The target is a DUF6508 domain-containing protein from Pseudomonas.

Target sequence: MSSTISNNDLSIILTAAPDFKRLKVAGSLDKAWRQTLWLFLHVLYQQGFVLSFDWQAEFAGKEKDLADVGALRVMSLEGVRKVLTAHVRMDRLCEGHLNSIAESGYLEQLVERLNVLRS

Starting nanobody, numbered sequentially along the chain: QVQLQESGGGLVQAGSSLRLACAATGSVSDIDFTGWYRQAPGKQRGMVAIILSDGTALYADSVKGRFTISRDNAKNTVYLQMNSLKPEDTATYYCHAFRFDDGTRFDNIKDYWGQGTQVTVSS

Structure prediction before any mutation:
Amino acid sequence: MSSTISNNDLSIILTAAPDFKRLKVAGSLDKAWRQTLWLFLHVLYQQGFVLSFDWQAEFAGKEKDLADVGALRVMSLEGVRKVLTAHVRMDRLCEGHLNSIAESGYLEQLVERLNVLRS
Amino acid sequence: QVQLQESGGGLVQAGSSLRLACAATGSVSDIDFTGWYRQAPGKQRGMVAIILSDGTALYADSVKGRFTISRDNAKNTVYLQMNSLKPEDTATYYCHAFRFDDGTRFDNIKDYWGQGTQVTVSS
């Protein structure tokens, strides 16, 4: 079921954005960093941001699109929702996946794109 | 294992203040985060404020500058001071606590909810 995300929902999600400054200073194994990542994930579920769709079929043969920083600059809210949902679902299948995309800098870019799209 | 009891709700006029309290009992060492959520009739439950284990507080934009979340570790109680209340703050307010488990996947967070306390703000 596709759901609409309001500006209020986005504001709540962005308020709970992971503490990327702590990641850079303390590293990805830091417990406080990981707590902010877990809070972010929890808020994404609570606000209904995580989509129900066949993400594996959607991104089959397009796996590079899931890490393409350049594509984020022009991506729609729906596109960002789909990409972020795919990463959330991948983390369910592969422990540490979200932490890895945070380490690469991609997760911060996703969150920054959401902030631009809200305004 | 963890029980959350809210108190402090009520019917007040716009511009008034209220202080909500959330007392935790049971296995309280299992809590990493405590926060307040609210739900108005016909709307989804939304975050109001969350306090992290290190005392860092997060607030929804709609309440920033008006609400303050705080913790009394001696009493295992989290407070929400609500100032300058508006009719749009009318909702059932729920205390929410959850735990990060190093061996658990992110989507398996154990969480606890209180029964809720009603806040009604008349114009």

All structures and binding outcomes here are in silico predictions, not measurements.

## Position 52

How would swapping L to W at position 52, in the binder's CDR2, change the interaction with the target?

It is predicted to weaken it. The model cannot place the binder reliably with either residue, so contacts offer no explanation. The starting design remains the parent sequence.

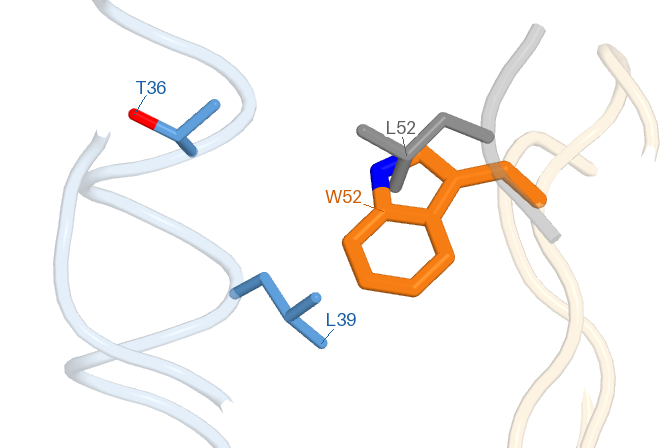
L to W at position 52 near target T36 and L39, with the old side chain gray, the new one orange and the target's residues blue. Here and below, any dashes link polar atoms that lie close in one sampled model; the description keeps to bonds found in a majority of the models.

## Positions 100 and 105

What does swapping F to V at position 100 and R to S at position 105 do to binding?

It enhances predicted binding. The binder now has a credible pose, with V100 of CDR3 against target W38 and S105 grazing target W38, D91 and E95. Smaller side chains may let the loop settle, though neither swap can be credited alone. This design becomes the parent sequence.

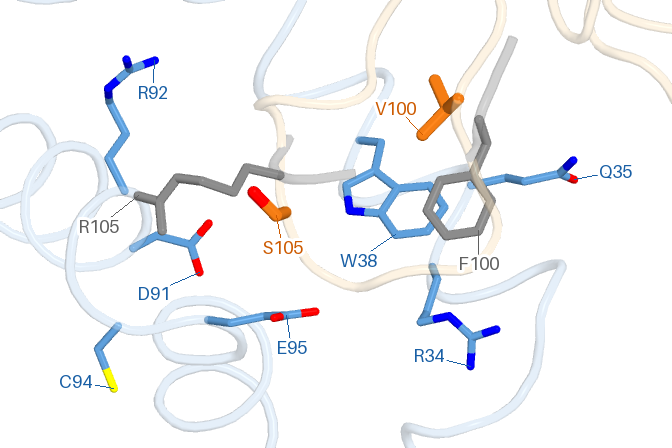
F to V at position 100 and R to S at position 105, with target R34, Q35, W38, D91 and E95.

## Positions 33 and 101

Is the design with F to D at position 33 and D to E at position 101 a stronger binder than the parent sequence?

No, it is predicted to be far weaker, and its pose becomes uncertain. In the parent sequence, F33 of CDR1 rests on target Q35 and L39, while D101 of CDR3 has no lasting contact. Putting a charge beside a leucine is a plausible cause, but the swaps are not separated.

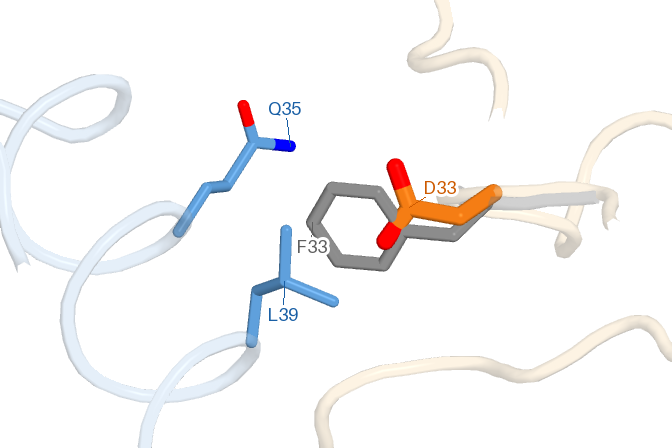
F to D at position 33, laid onto the earlier pose beside target Q35 and L39.

## Position 32

How would swapping D to E at position 32 change the interaction?

It likely wouldn't change it, according to the model. Either acid in this CDR1 position only brushes target Q35. Elsewhere, binder T34 and Y37 gain packing on target L39 and H42, while binder F33 and F98 each give some up. Lengthening the acid brings no clear benefit, and the parent sequence stays.

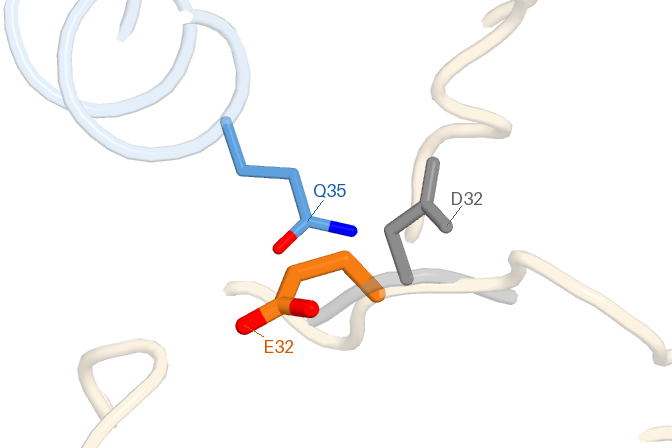
D to E at position 32, beside target Q35.

## Positions 106 and 107

What does swapping F to Q at position 106 and D to S at position 107 do to binding?

It impairs predicted binding and leaves no reliable pose. In the parent sequence's CDR3, F106 lies against target W38 and L41, and D107 forms a salt bridge with target R92. The swaps remove both an aromatic ring suited to that nonpolar patch and a complementary charge, so either could matter.

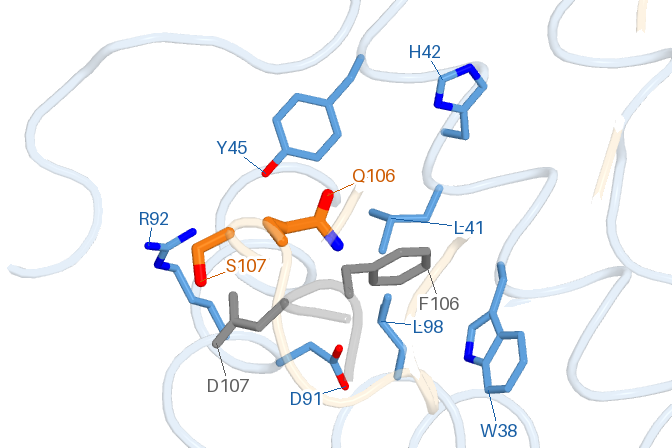
F to Q at position 106 and D to S at position 107, with target residues including W38, L41 and R92.

## Position 32 again

Is the design with D to N at position 32 a stronger binder than the parent sequence?

Yes, it is predicted to be far stronger. Where D32 only skims target Q35, N32 packs against it and forms a hydrogen bond. The binder shifts: its D30 gains a salt bridge to target K31, and its T34 meets target L39 and H42, while its F33, I50 and F98 lose some packing.

Asparagine is about the size of aspartate but is neutral and can donate hydrogen bonds. Since glutamate brings no gain, shedding the charge may be what helps. This design becomes the parent sequence.

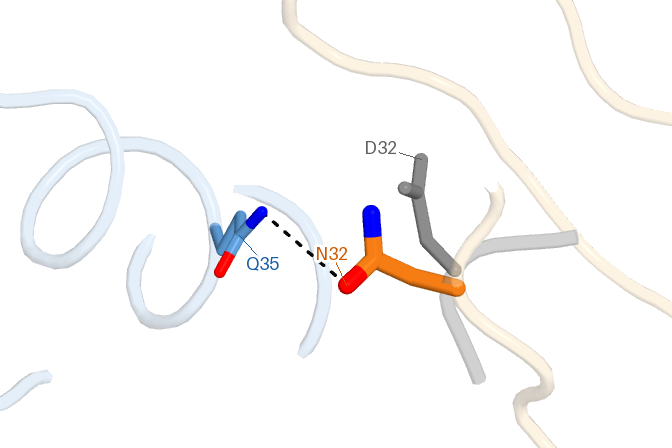
D to N at position 32, beside target Q35.

## Positions 30 and 104

How would swapping D to Y at position 30 and T to Y at position 104 change the interaction?

It would weaken it, the model predicts. In CDR1, the salt bridge from D30 to target K31 dwindles to a glancing touch from Y30. In CDR3, T104 hydrogen-bonds to target E95, whereas Y104 finds no steady partner. The rings apparently supply nothing to replace these polar links.

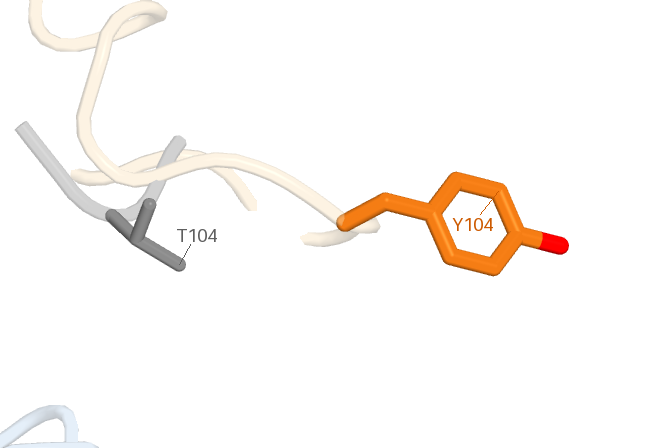
T to Y at position 104, with the old binder laid onto the new pose and no target residue close enough to draw.

## Positions 32 and 105

What does swapping N to V at position 32 and S to L at position 105 do to binding?

It leaves predicted binding about the same. V32 still sits against target Q35 but cannot make the side-chain hydrogen bond. L105 meets target L29 where S105 meets target E95, and binder F106 loses its hold on target W38. Either the hydrogen bond is dispensable or the new leucine contact compensates. The parent sequence is kept.

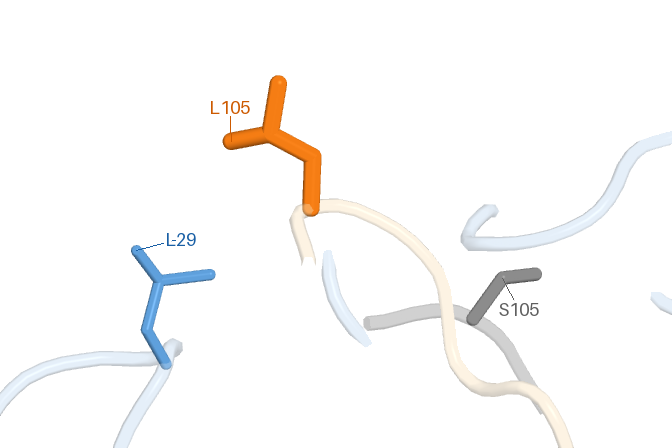
S to L at position 105 near target L29, with the old binder laid onto the new pose.

## Positions 56 and 109

Is the design with T to D at position 56 and I to K at position 109 a stronger binder than the parent sequence?

No, it is expected to be much weaker. T56 in CDR2 only grazes target T15, but I109 in CDR3 packs against target W38, and neither replacement holds a contact. The binder moves, gaining contacts through its F33, L58 and H96 but losing its D30 salt bridge and T34 packing. Trading a hydrophobic partner of W38 for a charged one seems the likelier cause.

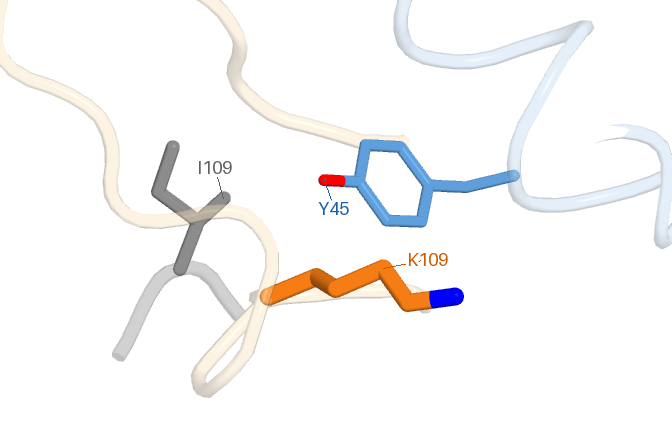
I to K at position 109 near target Y45, with the old binder laid onto the new pose.

## Position 53

How would swapping S to V at position 53 change the interaction?

The prediction is that it would make little difference. S53 in CDR2 lightly touches target Q35, T36 and L39, while V53 packs against Q35 alone. The site seems to accept either small side chain, and the parent sequence stays.

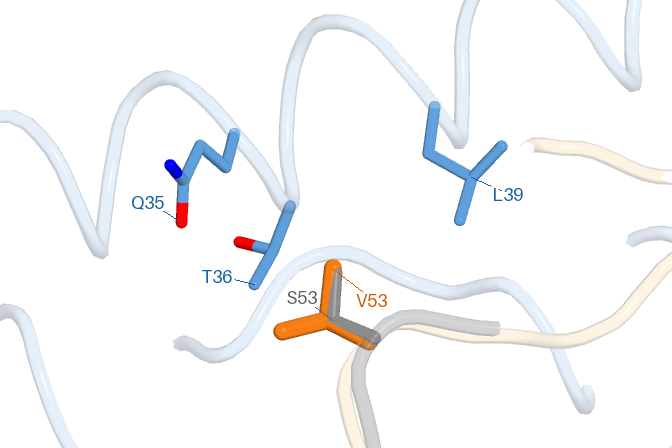
S to V at position 53, with target Q35, T36 and L39.

## Positions 34 and 98

What does swapping T to A at position 34 and F to A at position 98 do to binding?

It sharply impairs predicted binding. T34 in CDR1 covers target L39 and H42, F98 in CDR3 covers target Q35 and W38, and neither alanine keeps a steady contact. The pose changes, bringing binder F33 onto target W38, L39 and H42 while the binder's D30, Y37 and L52 lose contacts. Together, the original side chains appear to supply needed bulk against this helix.

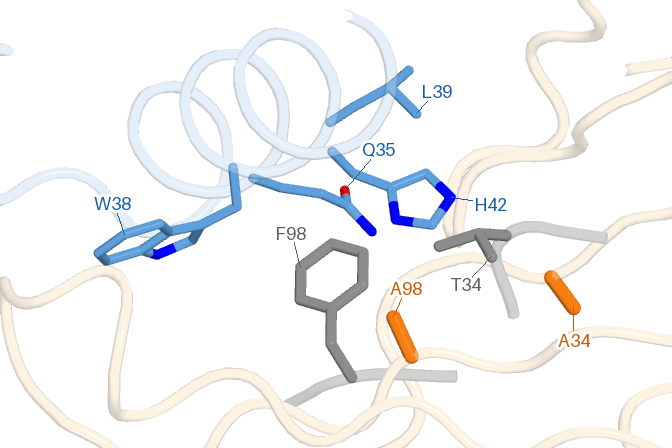
T to A at position 34 and F to A at position 98, with target Q35, W38, L39 and H42.

## Positions 96 and 98

Is the design with H to L at position 96 and F to Y at position 98 a stronger binder than the parent sequence?

No, it is predicted to be far weaker, with no dependable pose. In the parent sequence's CDR3, H96 presses on target W38 and H42, and F98 on target Q35 and W38. Leucine lacks histidine's flat, polar ring, and tyrosine adds a hydroxyl that needs room and a partner. Either might spoil a close fit.

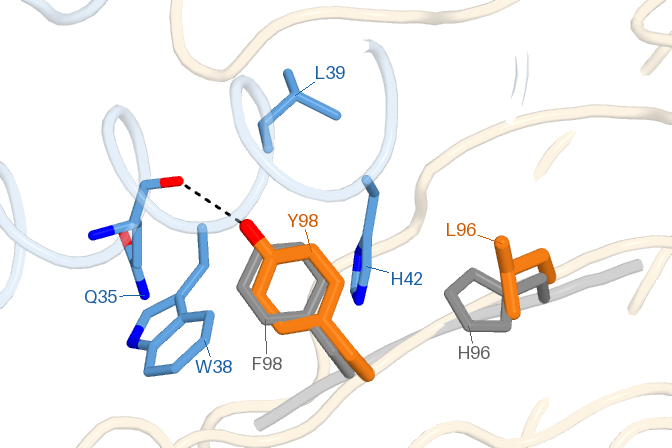
H to L at position 96 and F to Y at position 98, with target Q35, W38, L39 and H42.

## Positions 100 and 109

How would swapping V to Y at position 100 and I to Y at position 109 change the interaction?

It would greatly weaken it in the model. In the parent sequence, V100 lies on target R34 and Q35, and I109 on target W38. Both tyrosines lean on W38, and the binder shifts. Its F33 and I50 gain packing, but its D30 salt bridge and T34 contacts disappear. The larger rings may crowd the binder out of its earlier seat.

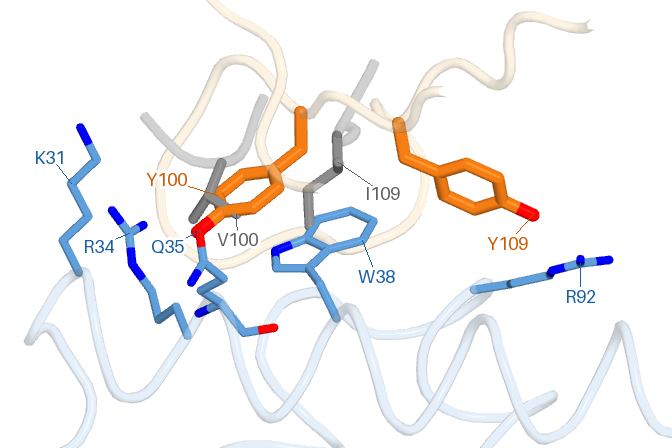
V to Y at position 100 and I to Y at position 109, with target residues including R34, Q35 and W38.

## Positions 103 and 107

What does swapping G to E at position 103 and D to Q at position 107 do to binding?

It enhances predicted binding. Q107 packs against target E95, whereas D107 only skirts target D91 and R92. E103 has no steady contact and gives up G103's backbone hydrogen bond to target R34, but binder D102 and T104 each gain such a bond, and binder F106 also meets R34.

The benefit may come from CDR3 rearranging around that arginine, or from a neutral amide suiting the nearby target acids. Both swaps enter the parent sequence, their separate effects unknown.

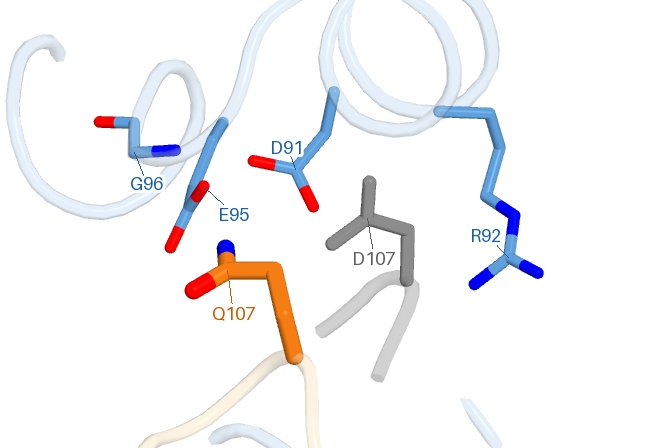
D to Q at position 107, with target D91, R92, E95 and G96.

## Positions 52 and 58

Is the design with L to I at both positions 52 and 58 a stronger binder than the parent sequence?

No, it is predicted to be much weaker. L52 contacts target T15, A16 and L39, but I52 retains only L39. I58 keeps L58's contacts with target I12 and T15 and adds A16. Binder S105 gains packing on target E95, while framework residues D61 and K64 lose their hydrogen bonds to target N8. Isoleucine branches closer to the backbone than leucine, which may alter how CDR2 and the adjoining framework sit.

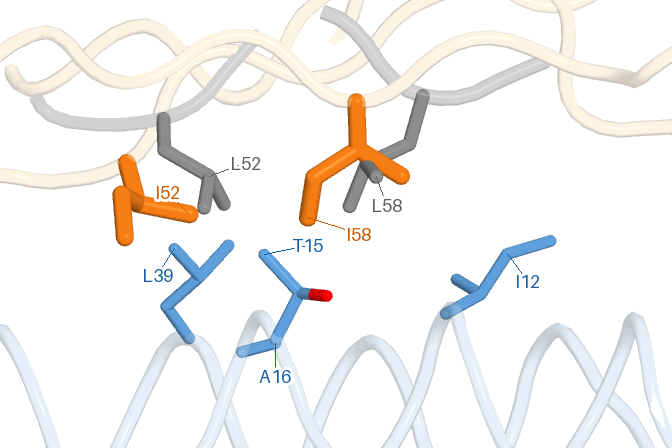
L to I at positions 52 and 58, with target I12, T15, A16 and L39.

## Positions 32 and 100

How would swapping N to S at position 32 and V to L at position 100 change the interaction?

It is predicted to weaken it greatly. S32 hydrogen-bonds to target Q35, which N32 packs against in this parent sequence. L100 keeps valine's contacts with target R34 and Q35 but loses K31. Further along CDR3, binder F106 and Q107 change partners, and binder D111 leaves target W38. The longer leucine may disturb the loop, though the contacts do not clearly explain so large a drop.

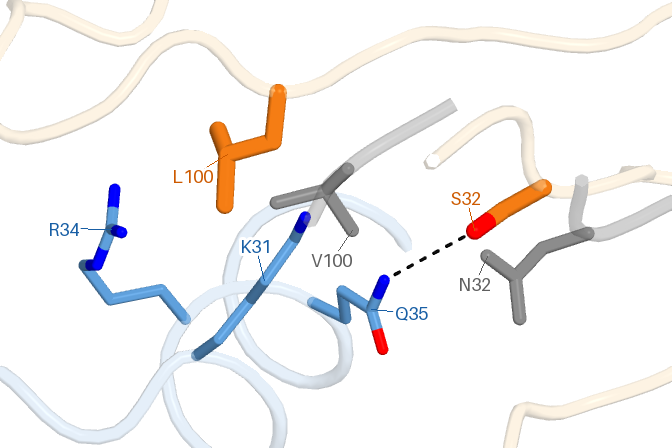
N to S at position 32 and V to L at position 100, with target K31, R34 and Q35.

## Position 102

What does swapping D to S at position 102 do to binding?

It leaves predicted binding essentially unchanged. D102 in CDR3 has a backbone hydrogen bond to target R34, and S102 makes no lasting contact. Neither that bond nor the charge appears essential, perhaps because neighboring binder residues also engage R34. The parent sequence stays.

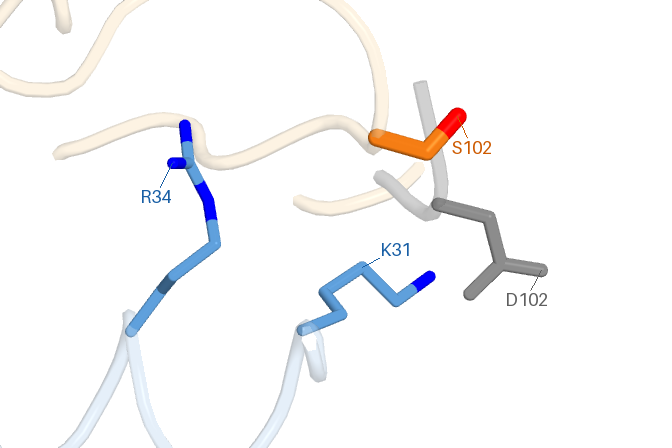
D to S at position 102, with target K31 and R34.

## The overall result

Which design comes out best?

It is the one carrying D to N at position 32, F to V at position 100, G to E at position 103, R to S at position 105 and D to Q at position 107. It has a confidently modelled interface and is predicted to bind far better than the start.

Final sequence: QVQLQESGGGLVQAGSSLRLACAATGSVSDINFTGWYRQAPGKQRGMVAIILSDGTALYADSVKGRFTISRDNAKNTVYLQMNSLKPEDTATYYCHAFRVDDETSFQNIKDYWGQGTQVTVSS

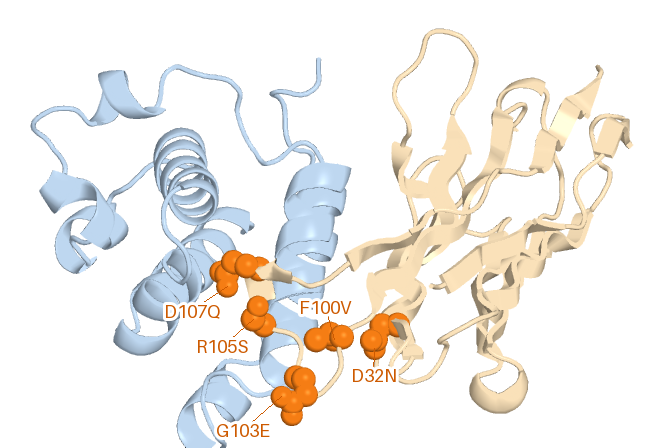
The final complex, with the target pale blue, the binder pale orange and the side chains that differ from the start as orange spheres.

What does this target want from a binder?

The predictions favor close packing along the target helix from K31 to H42. Binder H96, F98, F106 and I109 surround target W38 with rings and hydrophobic bulk, binder T34 covers target L39 and H42, and a compact V100 fits against target K31, R34 and Q35. Leucines at binder positions 52 and 58 cover the neighboring target patch of I12, T15 and A16.

Polar contacts complete the modelled interface. Binder D30 pairs with target K31, the CDR3 backbone hydrogen-bonds to target R34, and framework residues Y37, D61 and K64 hydrogen-bond to target H42 or N8. The clearest single preference is for neutral asparagine over an acid at binder position 32, beside target Q35. Binder positions 53 and 102 tolerate the swaps tried.

The predictions disfavor putting charged or polar groups in place of hydrophobic contacts, trimming positions 34 and 98 to alanine, enlarging positions 100 and 109, and changing both CDR2 leucines to isoleucine. These warnings come from paired swaps, so they apply more firmly to the combinations than to any one residue.